The target is the molybdopterin synthase sulfur carrier subunit from the FCB group.

Target sequence: MEKTITVTVRCFSLVSDALGKSAFELDLPHGATAKLVLEKVRERMPAELNALPIRIAVNQEYILGDAELQHQDEVALIPPVSGG

Starting antibody Fv, numbered sequentially along each chain, with H: marking heavy-chain positions and L: light-chain positions: VH: QVQLVQSGAEVKKPGASVKVSCKASGYTFTDYLMHWVRQAPGQRLEWMGWIDLEVGFTRYSQKFQDRVTITRDTSTTTAYMELSSLRSEDTAVYYCALQDLAEGSGQFLIWGQGTMVTVSS VL: DIVMTQSPDSLAVSLGERATINCKSSQSLLRRSRRKNYGAWYQQKPGQPPNLLIYWISTRASGVPDRFSGSGSGTDFTLTISSLQAEDVAVYYCHQSHKSTHTFGGGTKVEIK

Predicted structure:
Amino acid sequence: MEKTITVTVRCFSLVSDALGKSAFELDLPHGATAKLVLEKVRERMPAELNALPIRIAVNQEYILGDAELQHQDEVALIPPVSGG
Amino acid sequence: QVQLVQSGAEVKKPGASVKVSCKASGYTFTDYLMHWVRQAPGQRLEWMGWIDLEVGFTRYSQKFQDRVTITRDTSTTTAYMELSSLRSEDTAVYYCALQDLAEGSGQFLIWGQGTMVTVSS
Amino acid sequence: DIVMTQSPDSLAVSLGERATINCKSSQSLLRRSRRKNYGAWYQQKPGQPPNLLIYWISTRASGVPDRFSGSGSGTDFTLTISSLQAEDVAVYYCHQSHKSTHTFGGGTKVEIK
Repeated sequence: MEKTITVTVRCFSLVSDALGKSAFELDLPHGATAKLVLEKVRERMPAELNALPIRIAVNQEYILGDAELQHQDEVALIPPVSGG
Repeated sequence: QVQLVQSGAEVKKPGASVKVSCKASGYTFTDYLMHWVRQAPGQRLEWMGWIDLEVGFTRYSQKFQDRVTITRDTSTTTAYMELSSLRSEDTAVYYCALQDLAEGSGQFLIWGQGTMVTVSS
Repeated sequence: DIVMTQSPDSLAVSLGERATINCKSSQSLLRRSRRKNYGAWYQQKPGQPPNLLIYWISTRASGVPDRFSGSGSGTDFTLTISSLQAEDVAVYYCHQSHKSTHTFGGGTKVEIK
């Protein structure tokens, strides 16, 4: 069964400042991972922020790897805390 | 080899605060969460919270969130746990423990030696 | 918070015999993003920090003897020591790490009968 999924991306601190948004929806192909979300967000960010370490949480689960997303998942992009 | 070395034992009065340090040696300060876990004499282990050592994001146990602050200093590879408004029931051994995020298991493979904190009048 | 309930509180087992410890979680420990149950077992000897034995219910940590095994579900899971050795005398804790929070069970003291 072919389908797309829609996730909510939540942005904080430097990421939200760079995008001008604290949240937005993103449509993805079925099977997409949290890594793809980060890639798409980095395409929208200034190049000088490409080295910024950004962690990912999916439905409040702090992850490092390539967890598969599901429809209506919430993906949080967590940059370094201020001063760091 | 990675080691976690904690600050020495503390004796505090009720109402005071304590700040325990945990210095990591032998590894870079990236892709790890530092956890704080305490154990009162004869009691179960209690998880207090963690800090992402690279980005500084924290998560706290509901029990401790109003009294605990976890911080880190990347230049000295040291994490800190501060517990305020101490009570006698806060008497415990406080451990730091490392979680390797790349492992993916969510488990603590490396532990500090523990710091005894005694709260008495 | 997720409540972890261990049974029994203590257990006496003859050398070479089987020891079995049970843990119940108040919520499923399944992380959908990883399709794994985040239940674990730790061993603690006096004056030492805990040592990891089993994670994801049934996966043995590196260096852990194969007499230790885990089984069960994300709500009910078990640690088995198939042939108890003298060095296995310790307190055993079940543990959860679902949604990046952590809770330990009350512990089970294992002794030689």

All structures and binding outcomes here are computed predictions, with no experiment behind them.

Q: Is R to K at position L:35, in CDR-L1, predicted to favour binding or disfavour it?

A: Neither, it seems, and the starting design stays. L:R35 only grazes target Q70, and L:K35 makes no lasting contact with the target. The mutation keeps a long, positively charged side chain at the fringe of the interface, so there is probably little to gain or lose.

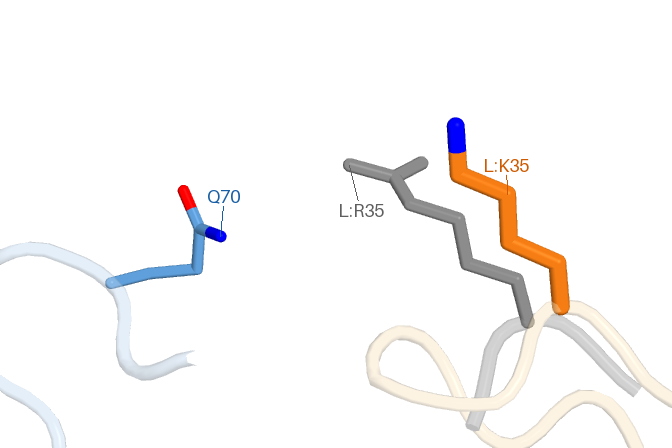
R to K at position L:35 near target Q70, with the old side chain in gray, the new one in orange and the target in blue. These views use one predicted model apiece and draw its polar contacts as dashes; some don't hold up in repeat predictions, and the text doesn't count them.

Q: Does the variant with R to F at position L:34, in CDR-L1, show enhanced predicted affinity over the starting design?

A: Yes, enhanced, and it becomes the best design so far. L:R34 has no steady partner, whereas L:F34 rests against target I63, L64 and A67. These loop residues are nonpolar, and an aromatic ring can cover them without the cost of pulling a charge out of water, which likely explains the gain.

The surrounding contacts also adjust. L:Y38 now packs against target L64, while H:L101 leaves L64, leans on target R55 and forms a backbone hydrogen bond with target G65. L:R31 loses its packing against target E61.

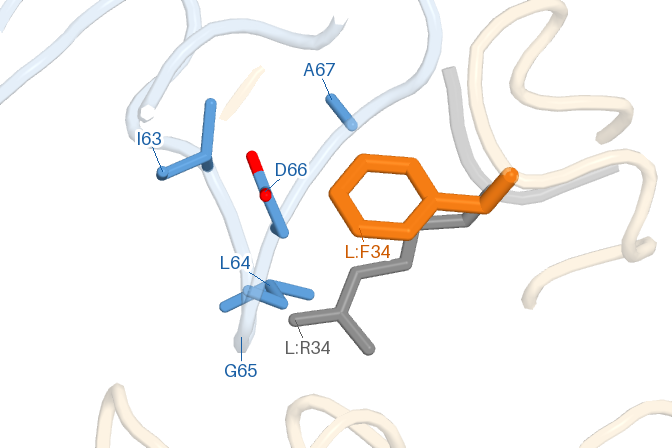
R to F at position L:34, with target I63, L64, G65, D66 and A67.

Q: Would S to Y at position L:100, in CDR-L3, be expected to tighten or loosen the grip on the target?

A: Loosen it, by a wide margin, so L:S100 stays. The serine lightly touches target Q60 and E61. With tyrosine there, the antibody has no reliably predicted placement on the target. A small residue beside this loop may simply leave no room for a ring, though no dependable structure shows a clash.

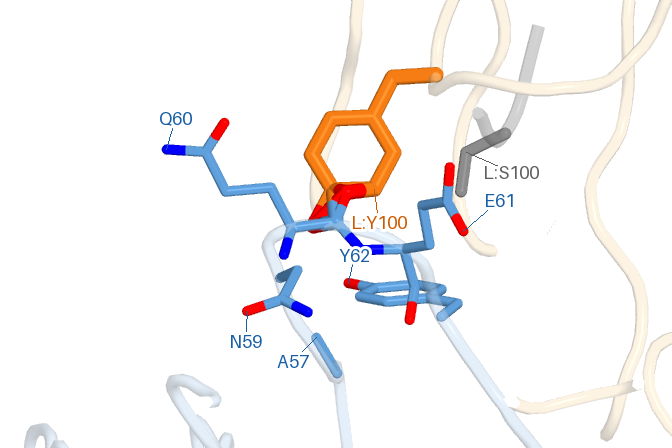
S to Y at position L:100, with target A57, N59, Q60, E61 and Y62.

Q: Is D to S at position H:52, in CDR-H2, predicted to be deleterious to binding?

A: Yes, severely, and it is not kept. H:D52 packs against target R55 and Y62, forming a salt bridge with the arginine and a hydrogen bond with the tyrosine. The serine variant yields no trustworthy complex. Serine can hydrogen-bond, but it is shorter and uncharged, so it probably cannot hold both partners as the carboxylate does.

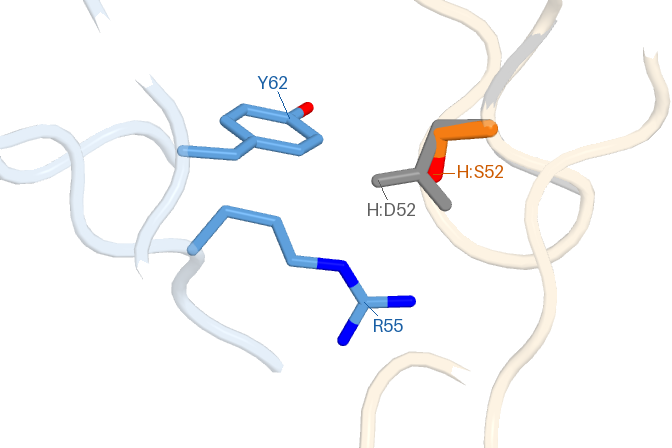
D to S at position H:52, with the variant laid onto the earlier design's pose beside target R55 and Y62.

Q: Do D to N at position H:31, in CDR-H1, and S to N at position L:33, in CDR-L1, together favour or disfavour binding in the prediction?

A: They favour it, and both are carried into the new best design so far. H:D31 forms a salt bridge with target R55, which becomes a hydrogen bond with H:N31. L:S33 only brushes target V58, A67, E68 and D73, but L:N33 hydrogen-bonds to D73 and to the backbone of E68, the latter partly through its own backbone.

Asparagine reaches further than serine, and its amide can both donate and accept hydrogen bonds, which suits exposed backbone and an acidic neighbour. That is a plausible source of the gain, but the mutations arrive together and neither can be credited alone.

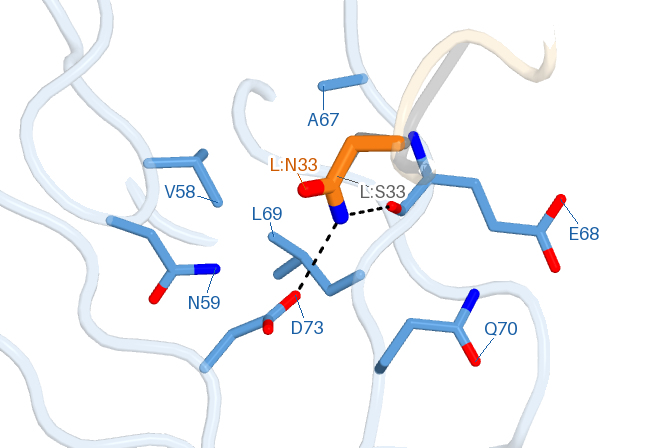
S to N at position L:33, with target V58, N59, A67, E68, L69, Q70 and D73.

Q: Does the variant with R to V at position L:32 and N to S at position L:33, both in CDR-L1, have enhanced predicted affinity over the best design so far?

A: No, greatly diminished, and both mutations are dropped. L:R32 makes only glancing contact with target Q70, and L:V32 has no steady contact. Back as serine, L:33 packs against target A67 and still hydrogen-bonds to the backbone of E68, but it loses the backbone-to-backbone bond and the bond to D73.

Further away, H:N31 and H:L101 let go of target R55, and H:L101 loses its bond to G65, although H:F57 gains packing against Y62. Removing a positive charge and an amide near an acidic loop could both be costly, and this variant cannot separate the effects.

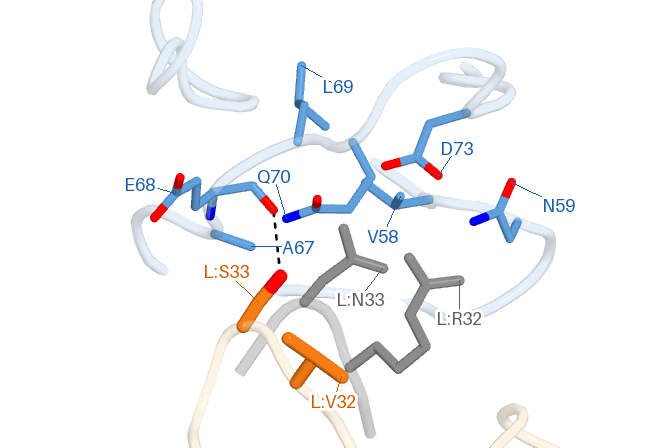
N to S at position L:33 and R to V at position L:32, with target V58, N59, A67, E68, L69, Q70 and D73.

Q: Would G to L at position H:104, in CDR-H3, tighten or loosen the predicted grip?

A: Neither, likely, so the glycine remains. H:G104 just skims target L64, and the leucine finds no stable contact, so its added nonpolar surface goes unused. H:N31 and H:L101 trade their contacts with target R55 for packing against L64, H:L101 loses its bond to G65, and H:F57 picks up Y62. These exchanges appear to roughly cancel.

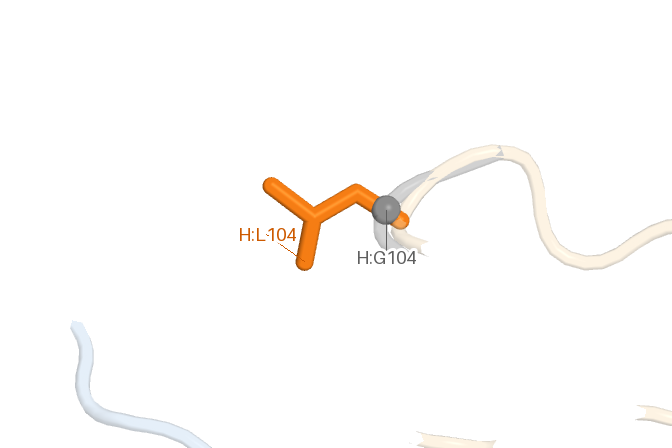
G to L at position H:104, with the old binder laid onto the new pose and no target residue close enough to be drawn.

Q: Is E to Y at position H:54, in CDR-H2, expected to be deleterious to binding?

A: Yes, deleterious, and H:E54 is retained. The glutamate packs against target P53 and forms a salt bridge with R55. Tyrosine lies against P53 and P80, as aromatic rings often do with prolines, but it cannot supply the charge. The backbone of H:T30 gains a hydrogen bond to R55, while H:V55 slips off P53. The new contacts apparently do not make up for the lost ion pair.

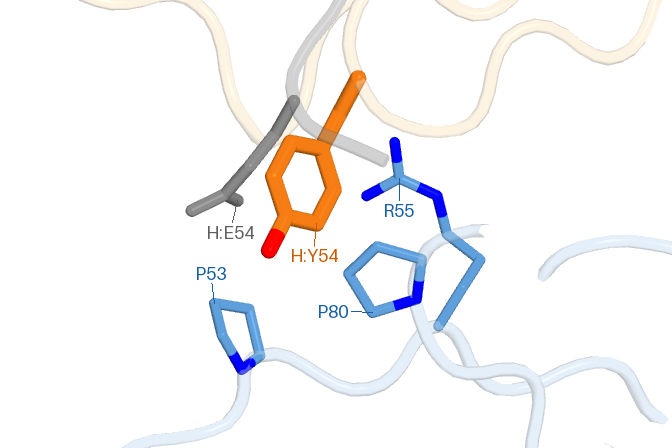
E to Y at position H:54, with target P53, R55 and P80.

Q: Does the prediction have W to Y at position H:50, in CDR-H2, favouring binding or disfavouring it?

A: Disfavouring it strongly, so the tryptophan stays. H:W50 packs against target Y62, and with tyrosine in its place no convincing binding arrangement emerges. Both residues are aromatic, but the broader indole may be needed to support Y62 or to hold the neighbouring antibody side chains in shape.

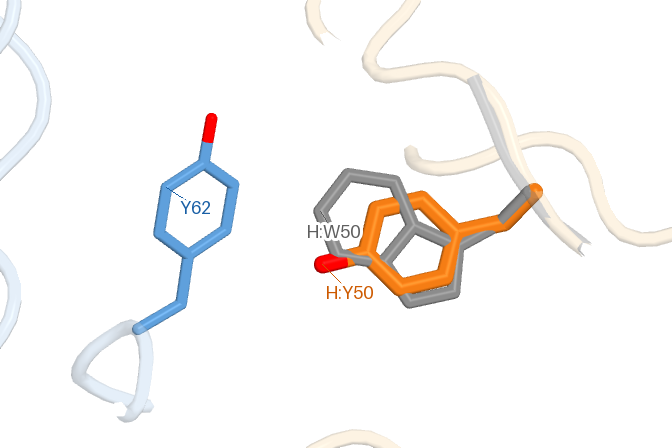
W to Y at position H:50, with the variant laid onto the earlier design's pose beside target Y62.

Q: Is affinity predicted to be enhanced over the best design so far with G to P at position H:56, in CDR-H2, and S to W at position L:100, in CDR-L3?

A: No, sharply diminished, and neither is kept. H:G56 has no regular contact, while H:P56 packs against target V81. L:S100 sits lightly against target E61 and Y62, while L:W100 packs against A57 and Q60 and hydrogen-bonds to the Q60 backbone.

The whole antibody shifts, however. H:V55 gains target P79, H:F57 gains F12 and L:K99 gains Q60, but H:E54 and H:V55 lose P53, and H:L101 loses R55. New contacts need not mean a better fit. The result agrees with the earlier hint that L:100 lacks room for a ring, although proline's constraint on the CDR-H2 backbone could also be responsible.

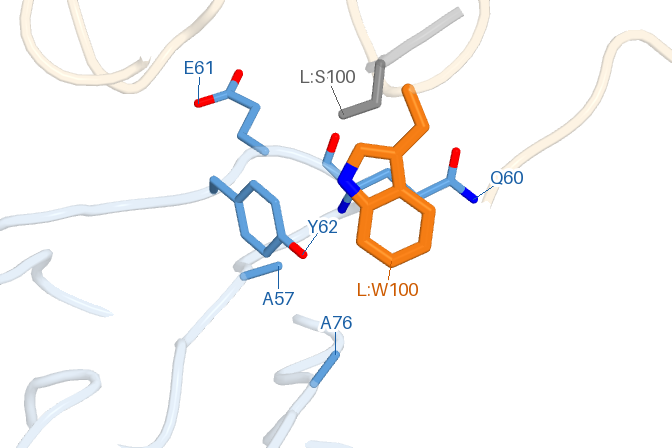
S to W at position L:100, with the old binder laid onto the new pose and target A57, Q60, E61, Y62 and A76 drawn.

Q: Would D to E at position H:52, in CDR-H2, with R to Y at position L:35, in CDR-L1, tighten or loosen the modelled grip?

A: Loosen it drastically, and the best design so far is unchanged. In that design H:D52 engages target R55 and Y62, and L:R35 now forms a salt bridge with target E68. The variant cannot be placed on the target with confidence. Glutamate keeps the charge but may reach too far for the geometry around R55 and Y62, while tyrosine removes the charge that pairs with E68. Either or both could explain the loss.

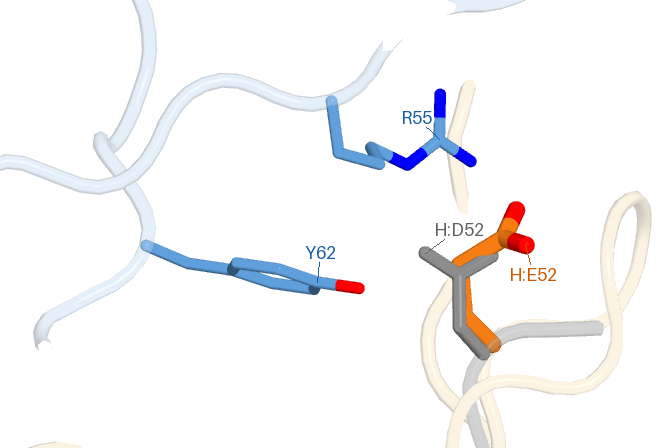
D to E at position H:52, with the variant laid onto the earlier design's pose beside target R55 and Y62.

Q: Is V to I at position H:55, in CDR-H2, deleterious to predicted binding?

A: No; it is advantageous, and this variant becomes the best design so far. H:V55 packs against target P53, R55 and P80 and shares a backbone hydrogen bond with V81. H:I55 preserves all of this and also reaches the strand residue I78 and the adjacent P79. Isoleucine keeps valine's branched shape and adds one carbon, which seems to fill this largely nonpolar patch more completely. H:F57 also gains packing against target Y62, while H:N31 loses its hydrogen bond to R55.

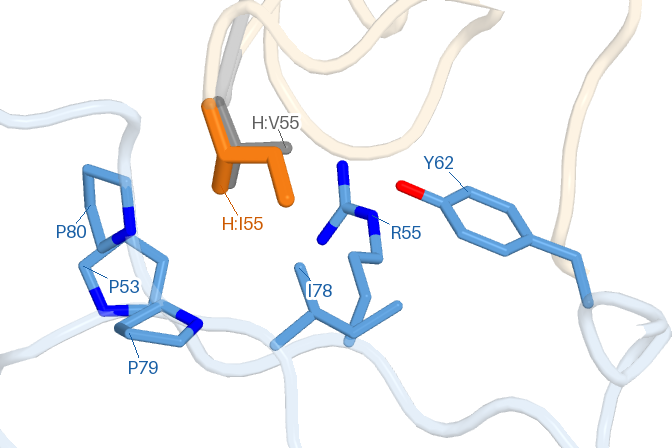
V to I at position H:55, with target P53, R55, Y62, I78, P79 and P80.

Q: Are G to E at position H:104 and F to Q at position H:108, both in CDR-H3, predicted to favour binding or disfavour it?

A: They disfavour it, and the pair is set aside. H:G104 only grazes target L64, and neither H:E104 nor either residue at H:108 touches the target steadily. Yet H:D52 and H:L101 lose their packing against target R55, and H:L101 loses its backbone bond to G65. The effect is presumably indirect, perhaps through the shape of CDR-H3.

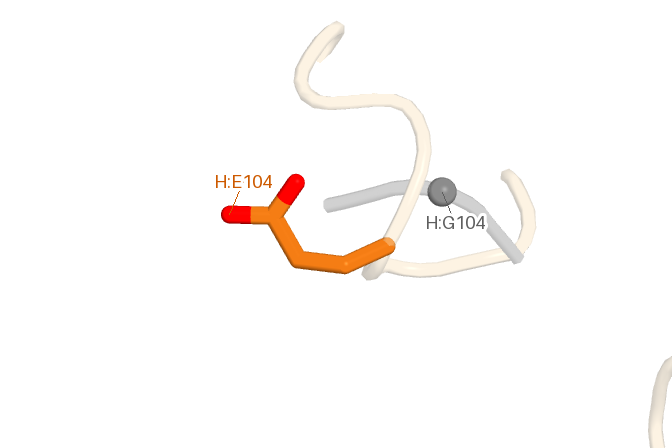
G to E at position H:104, with the old binder laid onto the new pose and no target residue near enough to be drawn.

Q: Does the variant with only G to E at position H:104 show enhanced computed affinity over the best design so far?

A: No, comparable, and H:G104 stays. The faint contact with target L64 again gives way to no steady contact. H:N31 and H:L101 gain packing against L64, and L:N33 gains a hydrogen bond to target N59. Packing is lost between H:D52 and R55, H:E54 and P53, and H:I55 and P79.

Since glutamate alone is tolerated, the previous loss points to F to Q at position H:108, by itself or in combination. That phenylalanine may support the loop from within the antibody.

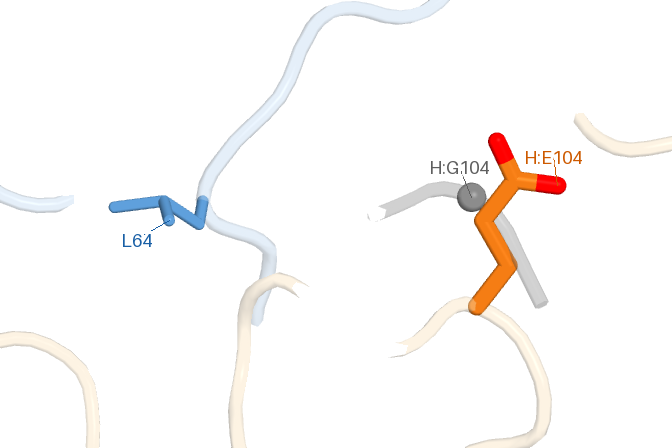
G to E at position H:104, with target L64.

Q: Would D to Y at position H:52, in CDR-H2, with H to Y at position L:98, in CDR-L3, be expected to tighten or loosen the grip?

A: Loosen it greatly, and neither mutation is adopted. H:D52 bonds to target R55 and Y62, while L:H98 is only in slight contact with target E61. With both tyrosines, no credible complex is predicted. The effect at L:98 cannot be separated out, but serine, glutamate and tyrosine at H:52 all accompany large losses, suggesting that the site needs both the charge and the short reach of aspartate.

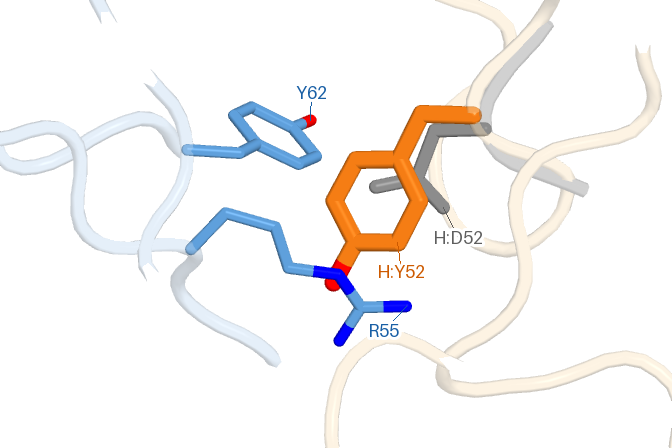
D to Y at position H:52, with the variant laid onto the earlier design's pose beside target R55 and Y62.

Q: Which design is best overall?

A: It is the one combining R to F at position L:34, D to N at position H:31, S to N at position L:33 and V to I at position H:55. Its interface is confidently modelled, and it is predicted to bind far better than the starting design.

Final sequence: VH: QVQLVQSGAEVKKPGASVKVSCKASGYTFTNYLMHWVRQAPGQRLEWMGWIDLEIGFTRYSQKFQDRVTITRDTSTTTAYMELSSLRSEDTAVYYCALQDLAEGSGQFLIWGQGTMVTVSS VL: DIVMTQSPDSLAVSLGERATINCKSSQSLLRRNFRKNYGAWYQQKPGQPPNLLIYWISTRASGVPDRFSGSGSGTDFTLTISSLQAEDVAVYYCHQSHKSTHTFGGGTKVEIK

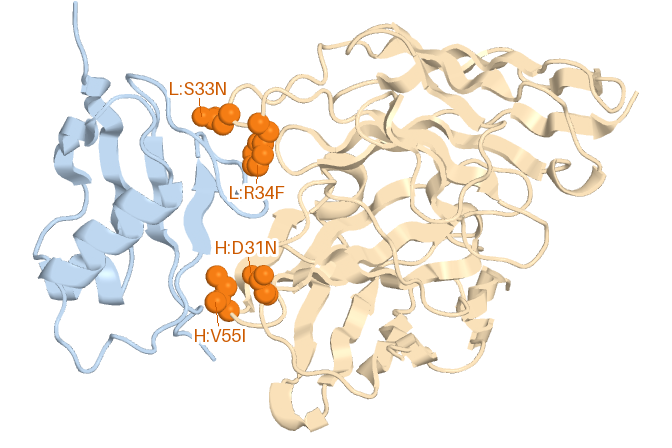
The whole final complex, with the target in pale blue, the binder in pale orange and the side chains that differ from the start as orange spheres.

Q: What does this target want from a binder?

A: The predictions favour an interface built around target R55 and Y62. Aspartate at H:52 engages both, and glutamate at H:54 adds another salt bridge to R55. Tryptophan at H:50 packs against Y62, along with H:L33, H:F57 and H:L101.

On either side, they favour nonpolar side chains on nonpolar patches: isoleucine at H:55 against target P53 and I78 to P80, and phenylalanine at L:34 against I63, L64 and A67. The target's acidic loop residues suit hydrogen-bond donors and positive charges. In the final model, L:N33 bonds to D73 and the E68 backbone, L:R32 pairs with D73, and L:R31 pairs with E61.

The predictions argue against replacing H:D52, H:E54 or H:W50 and against placing a large ring at L:100. They also suggest caution about stripping charge and hydrogen bonding from L:32 and L:33 together, or disturbing H:F108, even though it has no steady target contact. Leucine or glutamate at H:104 finds no lasting partner and brings no predicted gain.